# Changing a minibinder against a cytochrome c domain-containing protein

The binder covered a mixed surface on its target, a cytochrome c domain-containing protein. At one end lay the target's helical F45, W48 and R49, with S125 and K126 nearby. From there the site ran past D54, R55 and C56 and along a loop, G58 to V65, that offered backbone hydrogen-bonding groups and the nonpolar side chains of A59, M64 and V65.

Target sequence: MRQIVLLSALLAGMCSGAFAQSDAKTDLYTVKDGYKVDANTMKGFRTWRAAACDRCHGANQEGMVGPSLVASLKVLTKEEFIKTVRDGRLEKGMQSFGTSQQVMDNIDHLYAYLKGRSDGAITRSKVEEIPQ

Starting binder sequence: YYDFYDYFDEDDYEEFQRFIRRLYRRFYERRDPRAFREFRRFYRRMRRRYGGRFDDYFDFYYEFFYRALYLR

Folding the sequences together gives this model.
């Protein structure tokens, strides 16, 4: 059983009572129930939507005509991520966001949201803010 | 602007995503014009379900594939 679990062993590695294995707290994000996030990570999700990143990377960040960010962020550093978003990769079809104040002002939050998706801590691409 | 997260069924989106990823590979690797007819057929089905809410997504990928097929 049960499961399947080879990769989801991280998620279900143990049965820890009633809360899900998807609760997480790191220097980047806090996640409850897999989809409730701290306020700064929520700013990241809003930035993701406003910049329409889903057109190329997919609404679930698993790739579309652009690459999977869930996969890429397993190996890109934060500094490499920021450089890519700021400067673009025009030869690969990714525009520069360096002149977008909304993106650049929230780039750390965007990274936190996407890294949380890549880490598996945020288990749904649509998130909500943790209630105060 | 009709945001995917608030307006589209997730199963429909995942089908669309798999479909676009398959079409991208066909356009990128083979420049197969039959993929364009399949895209129009998929779009008509989705438009029947979602109406104009899907038009911006379709327009984006249509332009992308048109350029790949004819202007590359």
């Amino acid at each position: 059983m049960r499961q399947i679990v080879l990769l989801s062993a991280l998620l279900a590695g143990m049965c820890s009572g009633a809360f899900a294995q998807s609760d997480a707290k790191t220097d980047l994000y806090t996640v409850k129930d897999g989809y409730k996030v701290d306020a700064n990570t929520m700013k990241g999700f809003r930035t993701w939507r406003a910049a329409a990143c889903d057109r190329c990377h997919g609404a679930n960040q698993e790739g579309m005509v652009g690459p999977s960010l869930v996969a890429s962020l397993k190996v890109l550093t934060k500094e490499e991520f920021i450089k890519t978003v700021r400067d673009g990769r025009l030869e690969k079809g990714m525009q520069s966001f360096g002149t977008s104040q909304q993106v650049m002002d929230n780039i750390d939050h965007l990274y936190a949201y996407l890294k949380g998706r890549s880490d598996g801590a945020i288990t749904r691409s649509k998130v909500e803010e943790i209630p105060q | 602007y009709y945001d995917f997260y608030d307006y589209f069924d997730e199963d429909d989106y995942e089908e669309f995503q798999r479909f676009i990823r398959r079409l991208y590979r066909r356009f990128y690797e083979r420049r197969d014009p039959r993929a364009f007819r399949e895209f129009r057929r998929f779009y008509r089905r989705m438009r029947r379900r979602y109406g104009g809410r899907f038009d911006d997504y379709f327009d984006f990928y249509y332009e992308f594939f048109y350029r790949a097929l004819y202007l590359r």

The 72-residue binder met this surface with its N-terminal loop and its first and third helices. All structures and effects on binding here came from a prediction model and are presumably reasonable guesses, not measurements. Each round was compared with the template, the best design up to that point.

## Round 1: Y1->W, Y5->A, I20->Y

The model said that Y1->W, Y5->A and I20->Y together weakened the interface. The binder's Y5 had rested against target F45, W48, R49, A59, S125 and K126, hydrogen bonding to W48 and the A59 backbone. Alanine only grazed A59. Binder W1 brushed target R49, and position 20 traded its contact with target M64 for a faint one with V65 as the pose shifted. Losing the Y5 ring was a plausible cause, though it was not isolated. The starting design remained the template.

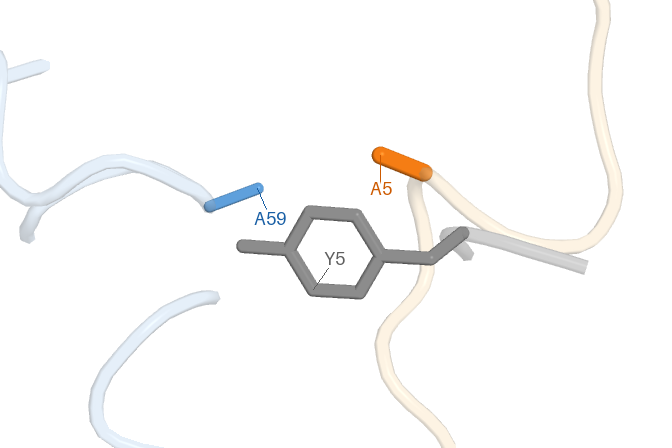
Y5->A near target A59, with the old binder laid onto the new pose, the old side chain gray, the new one orange and target residues blue. The close-ups each come from a single predicted structure, whose polar contacts are dashed; the discussion ignores those that don't recur across predictions.

## Round 2: D3->G

Introducing D3->G sharply lowered the predicted affinity. The binder's loop residue D3 had formed a salt bridge with target R49. Glycine removes that charge and makes a backbone more flexible, and either could have mattered. The model could not place the variant reliably, and it was dropped.

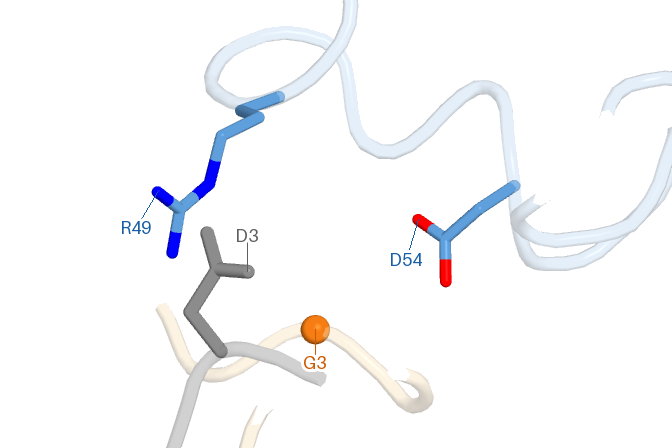
D3->G with target R49 and D54.

## Round 3: Y5->E, F16->L, Y24->L

With Y5->E, F16->L and Y24->L, the complex was predicted to form far less readily. The binder lost the aromatic rings that had met the target's W48 region, M64 and V65, respectively. No dependable pose emerged, and the loss could not be assigned to any one change. None was kept.

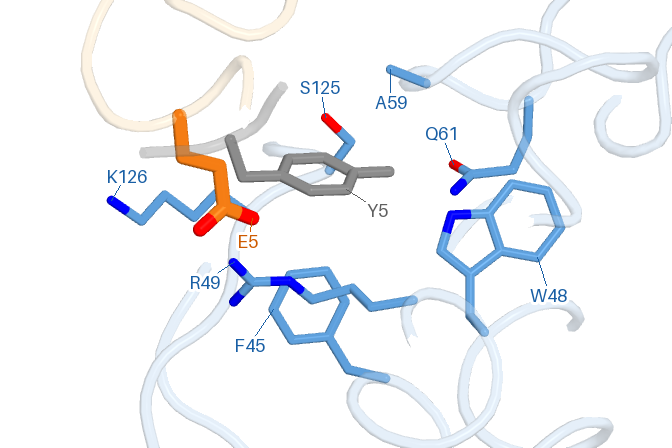
Y5->E, laid onto the template's pose, among target F45, W48, R49, A59 and K126.

## Round 4: Y2->Q, Y5->D, Q17->Y

Should Y2->Q, Y5->D and Q17->Y be adopted, the model indicated, the target would be held much more weakly. Binder Y2 had made no lasting contact, whereas Q17 had hydrogen bonded to target N60 and the G63 backbone. A short aspartate at position 5 seemed unlikely to replace the broad face of tyrosine, but the variant's placement was too uncertain to check. The template stood.

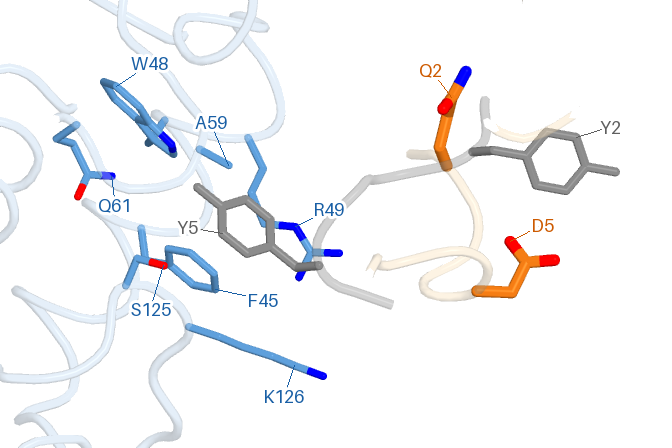
Y5->D and Y2->Q, laid onto the template's pose, with target F45, W48, R49, A59 and K126.

## Round 5: R30->G

The modelled grip of the R30->G variant loosened. This position in the binder's first helix had no persistent target contact before or after, so contacts did not explain the result. Glycine tends to destabilize helices, which might have been the cost. R30 was retained.

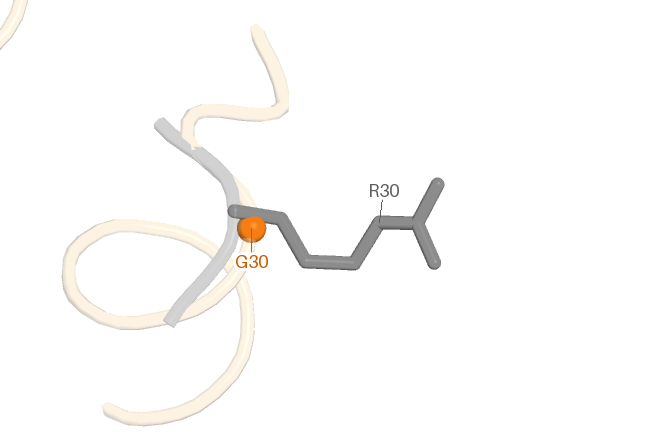
R30->G, with no target residue near enough to draw.

## Round 6: Y13->N

The predicted effect of Y13->N on binding was strongly detrimental. From the first helix, binder Y13 had lain against target G58 and A59 and hydrogen bonded to the A59 backbone. Asparagine only skimmed A59. Binder Q17 swapped its bonds to target N60 and G63 for one to A59, and binder F16 left target M64. A small polar side chain apparently could not span the gap to this loop, and the change was discarded.

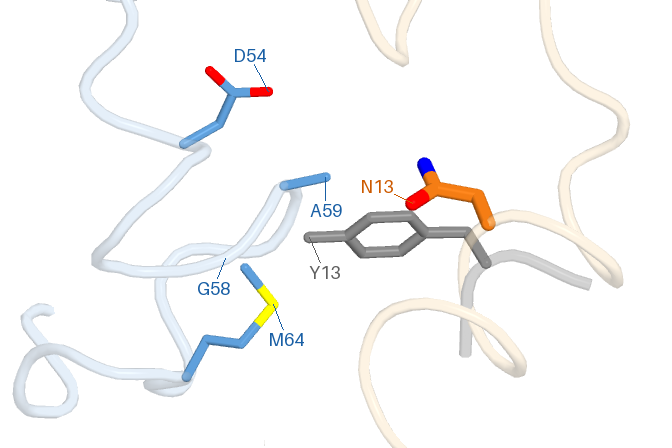
Y13->N with target D54, G58, A59 and M64.

## Round 7: F16->W

The model said F16->W greatly weakened the interface. Binder F16 had touched target M64, and the tryptophan variant gave no trustworthy pose. The larger ring may have been hard to accommodate, though no contacts were available to confirm this. F16 stayed.

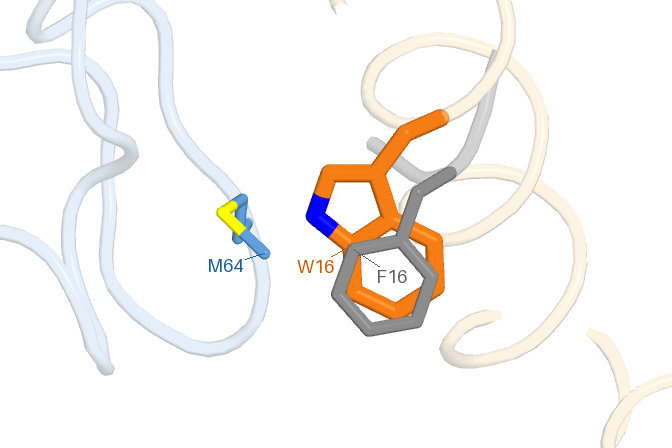
F16->W beside target M64.

## Round 8: Y13->F

Introducing Y13->F lowered the computed affinity, though less than asparagine had. The binder's ring still rested on target A59, but the backbone hydrogen bond and the G58 contact disappeared, as did the bond from binder Q17 to target G63. The two variants suggested that both ring and hydroxyl contributed. Tyrosine was kept.

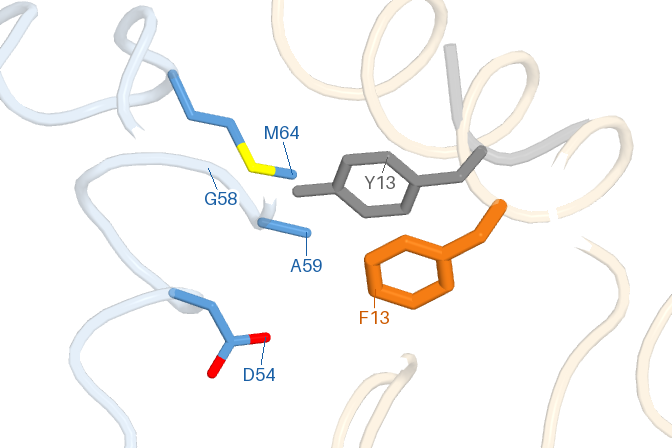
Y13->F with target D54, G58, A59 and M64.

## Round 9: D3->L

After D3->L, the complex was expected to form much less readily. Leucine cannot pair with the charge of target R49, and the binder found no convincing placement. Since glycine and leucine had both fared badly, the missing carboxylate was a likelier explanation than flexibility alone. The template was unchanged.

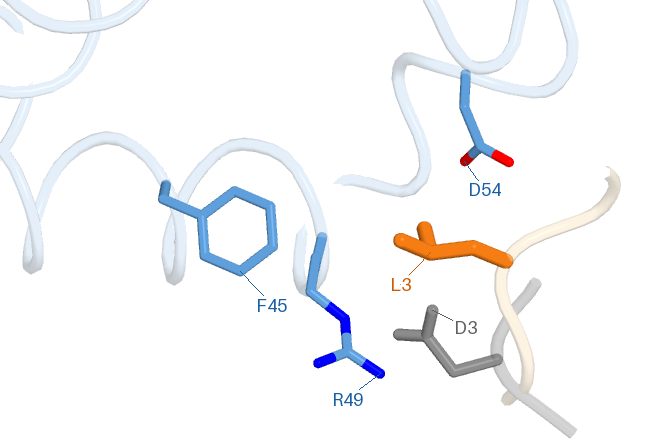
D3->L with target F45, R49 and D54.

## Round 10: D6->T, Q17->R, M46->Q

With D6->T, Q17->R and M46->Q adopted, the target was predicted to be held more tightly. Binder position 6 gave up salt bridges to target R49 and K126 for a hydrogen bond to R49. Binder R17 lost glutamine's bond to target N60, kept the G63 backbone bond and the M64 contact, and reached E62, an acidic neighbor suited to arginine. Position 46, in the second helix, stayed off the interface.

Elsewhere, binder Y1 settled against target R49 and binder F4 against D54 and M64, while binder Y61 left M64 and V65. No single change could be credited. All three entered the new template.

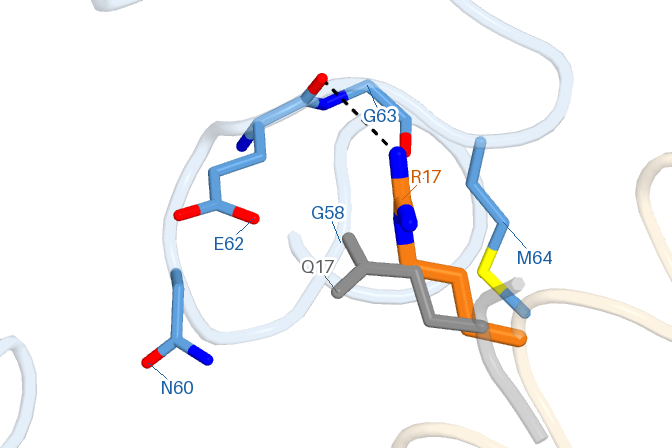
Q17->R with target G58, N60, E62, G63 and M64.

## Round 11: Y5->W

The predicted grip of the Y5->W variant loosened greatly. Of the binder tyrosine's wide footprint, tryptophan kept only target A59, losing the hydrogen bonds to W48 and the A59 backbone. Binder T6 also lost its bond to target R49. This isolated change suggested that the site needed tyrosine's shape and hydroxyl, beyond simple aromatic bulk. It was not carried forward.

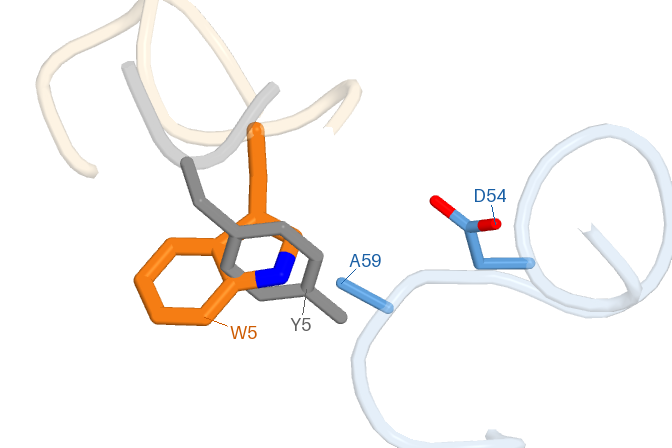
Y5->W near target D54 and A59, with the old binder laid onto the new pose.

## Round 12: Y5->D, Y24->W, Y57->D

The computed effect of Y5->D, Y24->W and Y57->D on binding was highly detrimental. Binder D5 made only a glancing contact with target K126. Binder W24 kept target V65 and added packing and a backbone hydrogen bond at M64, while binder D57 traded tyrosine's bond to target D54 for a salt bridge with R55. The pose moved, and binder Y1 and T6 left target R49. The new contacts apparently did not offset the losses, though the changes could not be separated. All were dropped.

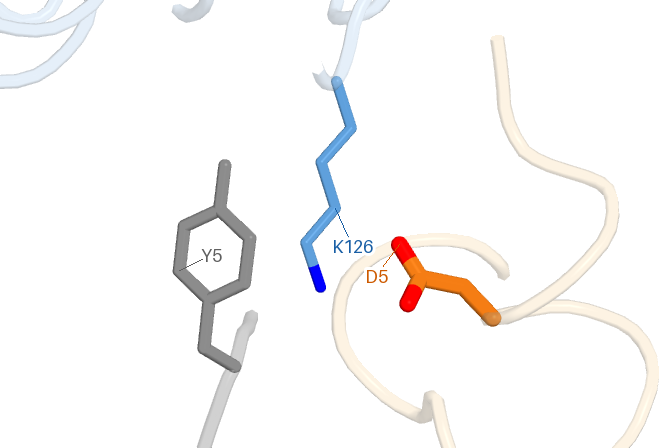
Y5->D near target K126, with the old binder laid onto the new pose.

## Round 13: R40->L

According to the model, R40->L substantially weakened the interface. Neither side chain at this position in the binder's second helix held a target contact. Yet the pose shifted, and binder Y5 lost target F45 and its bond to W48. Local contacts did not explain why, and an indirect effect on the helix bundle was only a possibility. R40 remained.

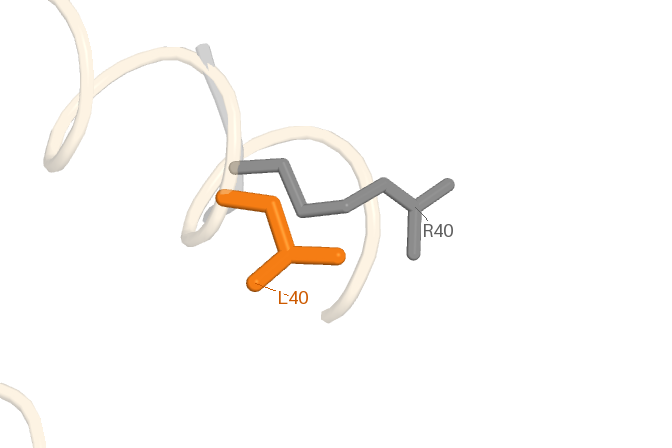
R40->L, with the old binder laid onto the new pose and no target residue near enough to draw.

## Round 14: F19->E

Introducing F19->E raised the predicted affinity. This position in the binder's first helix made no sustained target contact in either form. Around target M64, binder Y13 and Y61 gained contact while F16 lost it. Any benefit was therefore probably indirect, and the contacts did not establish its cause. The variant became the template.

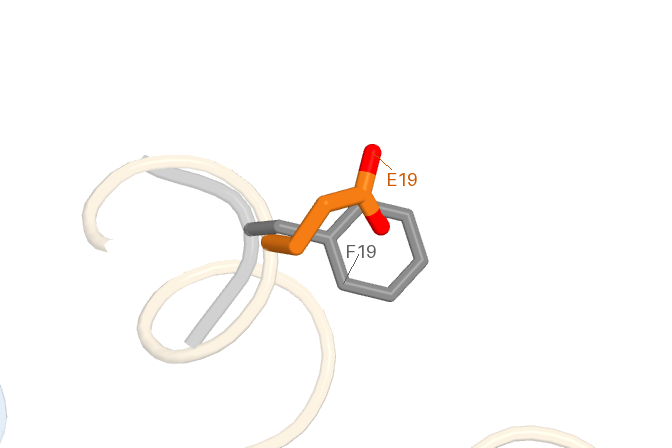
F19->E, with no target residue near enough to draw.

## Round 15: F64->R

With F64->R, the complex was modelled as forming far less readily. In the third helix, binder F64 had lain against target V65 and G93. Arginine replaced that packing with a hydrogen bond to the G93 backbone, and the distant binder Y1 lost target R49 and A50. A polar tip seemed a poor substitute for a ring on this nonpolar patch. The template stood.

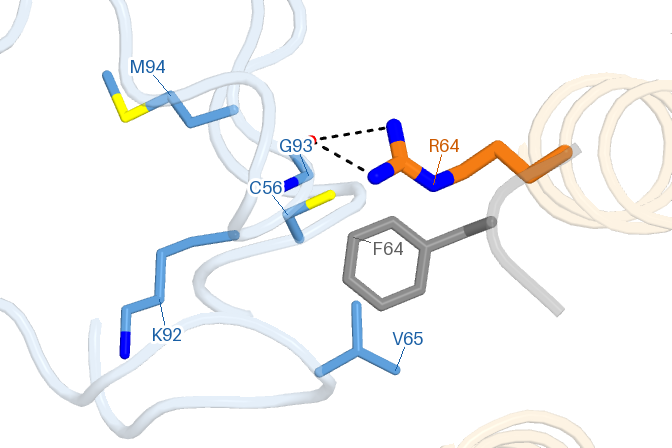
F64->R with target C56, V65, K92, G93 and M94.

## Round 16: D3->E, E14->Y, F64->N

Should D3->E, E14->Y and F64->N be adopted, the predicted hold on the target would be much weaker. Binder E3 kept its charge but lost the salt bridge to target R49. Binder Y14 removed a like-charge pairing with target E62, which it hardly touched. Binder N64, like arginine, bonded to the target's G93 backbone without the ring's packing. The pose shifted, and although the result agreed with earlier losses at positions 3 and 64, no cause was isolated. None of the changes was kept.

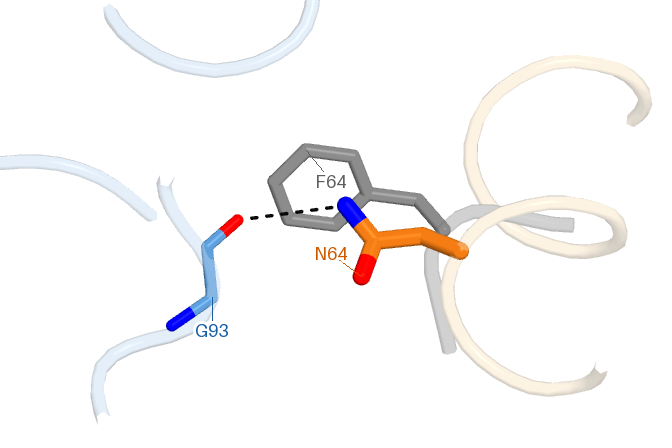
F64->N near target G93, with the old binder laid onto the new pose.

## What the predictions favored

The best design was the round 14 template, carrying D6->T, Q17->R, F19->E and M46->Q. It was predicted to bind far better than the start, with a confidently modelled interface.

Final binder sequence: YYDFYTYFDEDDYEEFRREIRRLYRRFYERRDPRAFREFRRFYRRQRRRYGGRFDDYFDFYYEFFYRALYLR

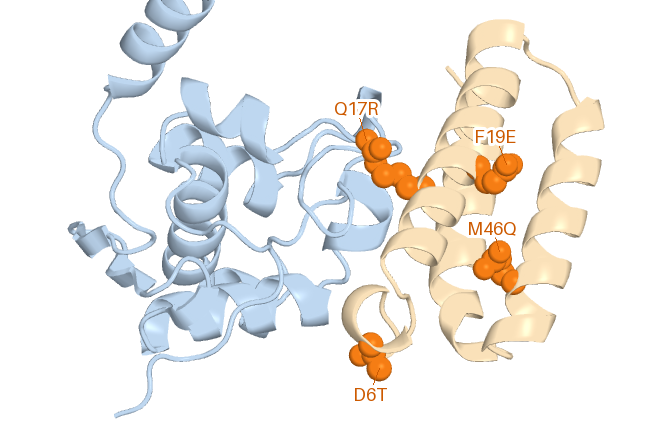
The final complex, with the target pale blue, the binder pale orange and the side chains that differ from the start as orange spheres.

The predictions favored tyrosine at binder positions 5 and 13, where rings lay against the target and hydrogen bonded to W48 and the A59 backbone. They favored aspartate at 3 for target R49, despite nearby D54, and phenylalanine at 64 for target V65 and G93. Binder T6 at target R49 and binder R17, finally salt-bridged to target E62, were supported only as part of a combined change. Binder F4, I20 and Y24 covered target M64 and V65, and binder Y57, F60 and Y61 covered D54 to C56, but none was tested alone.

The predictions argued against replacing either key tyrosine, even with another aromatic, removing the acid at 3, enlarging F16, or exchanging the F64 ring for a polar group. Positions away from the target also mattered: glutamate was favored at 19, while glycine at 30 and leucine at 40 were best avoided.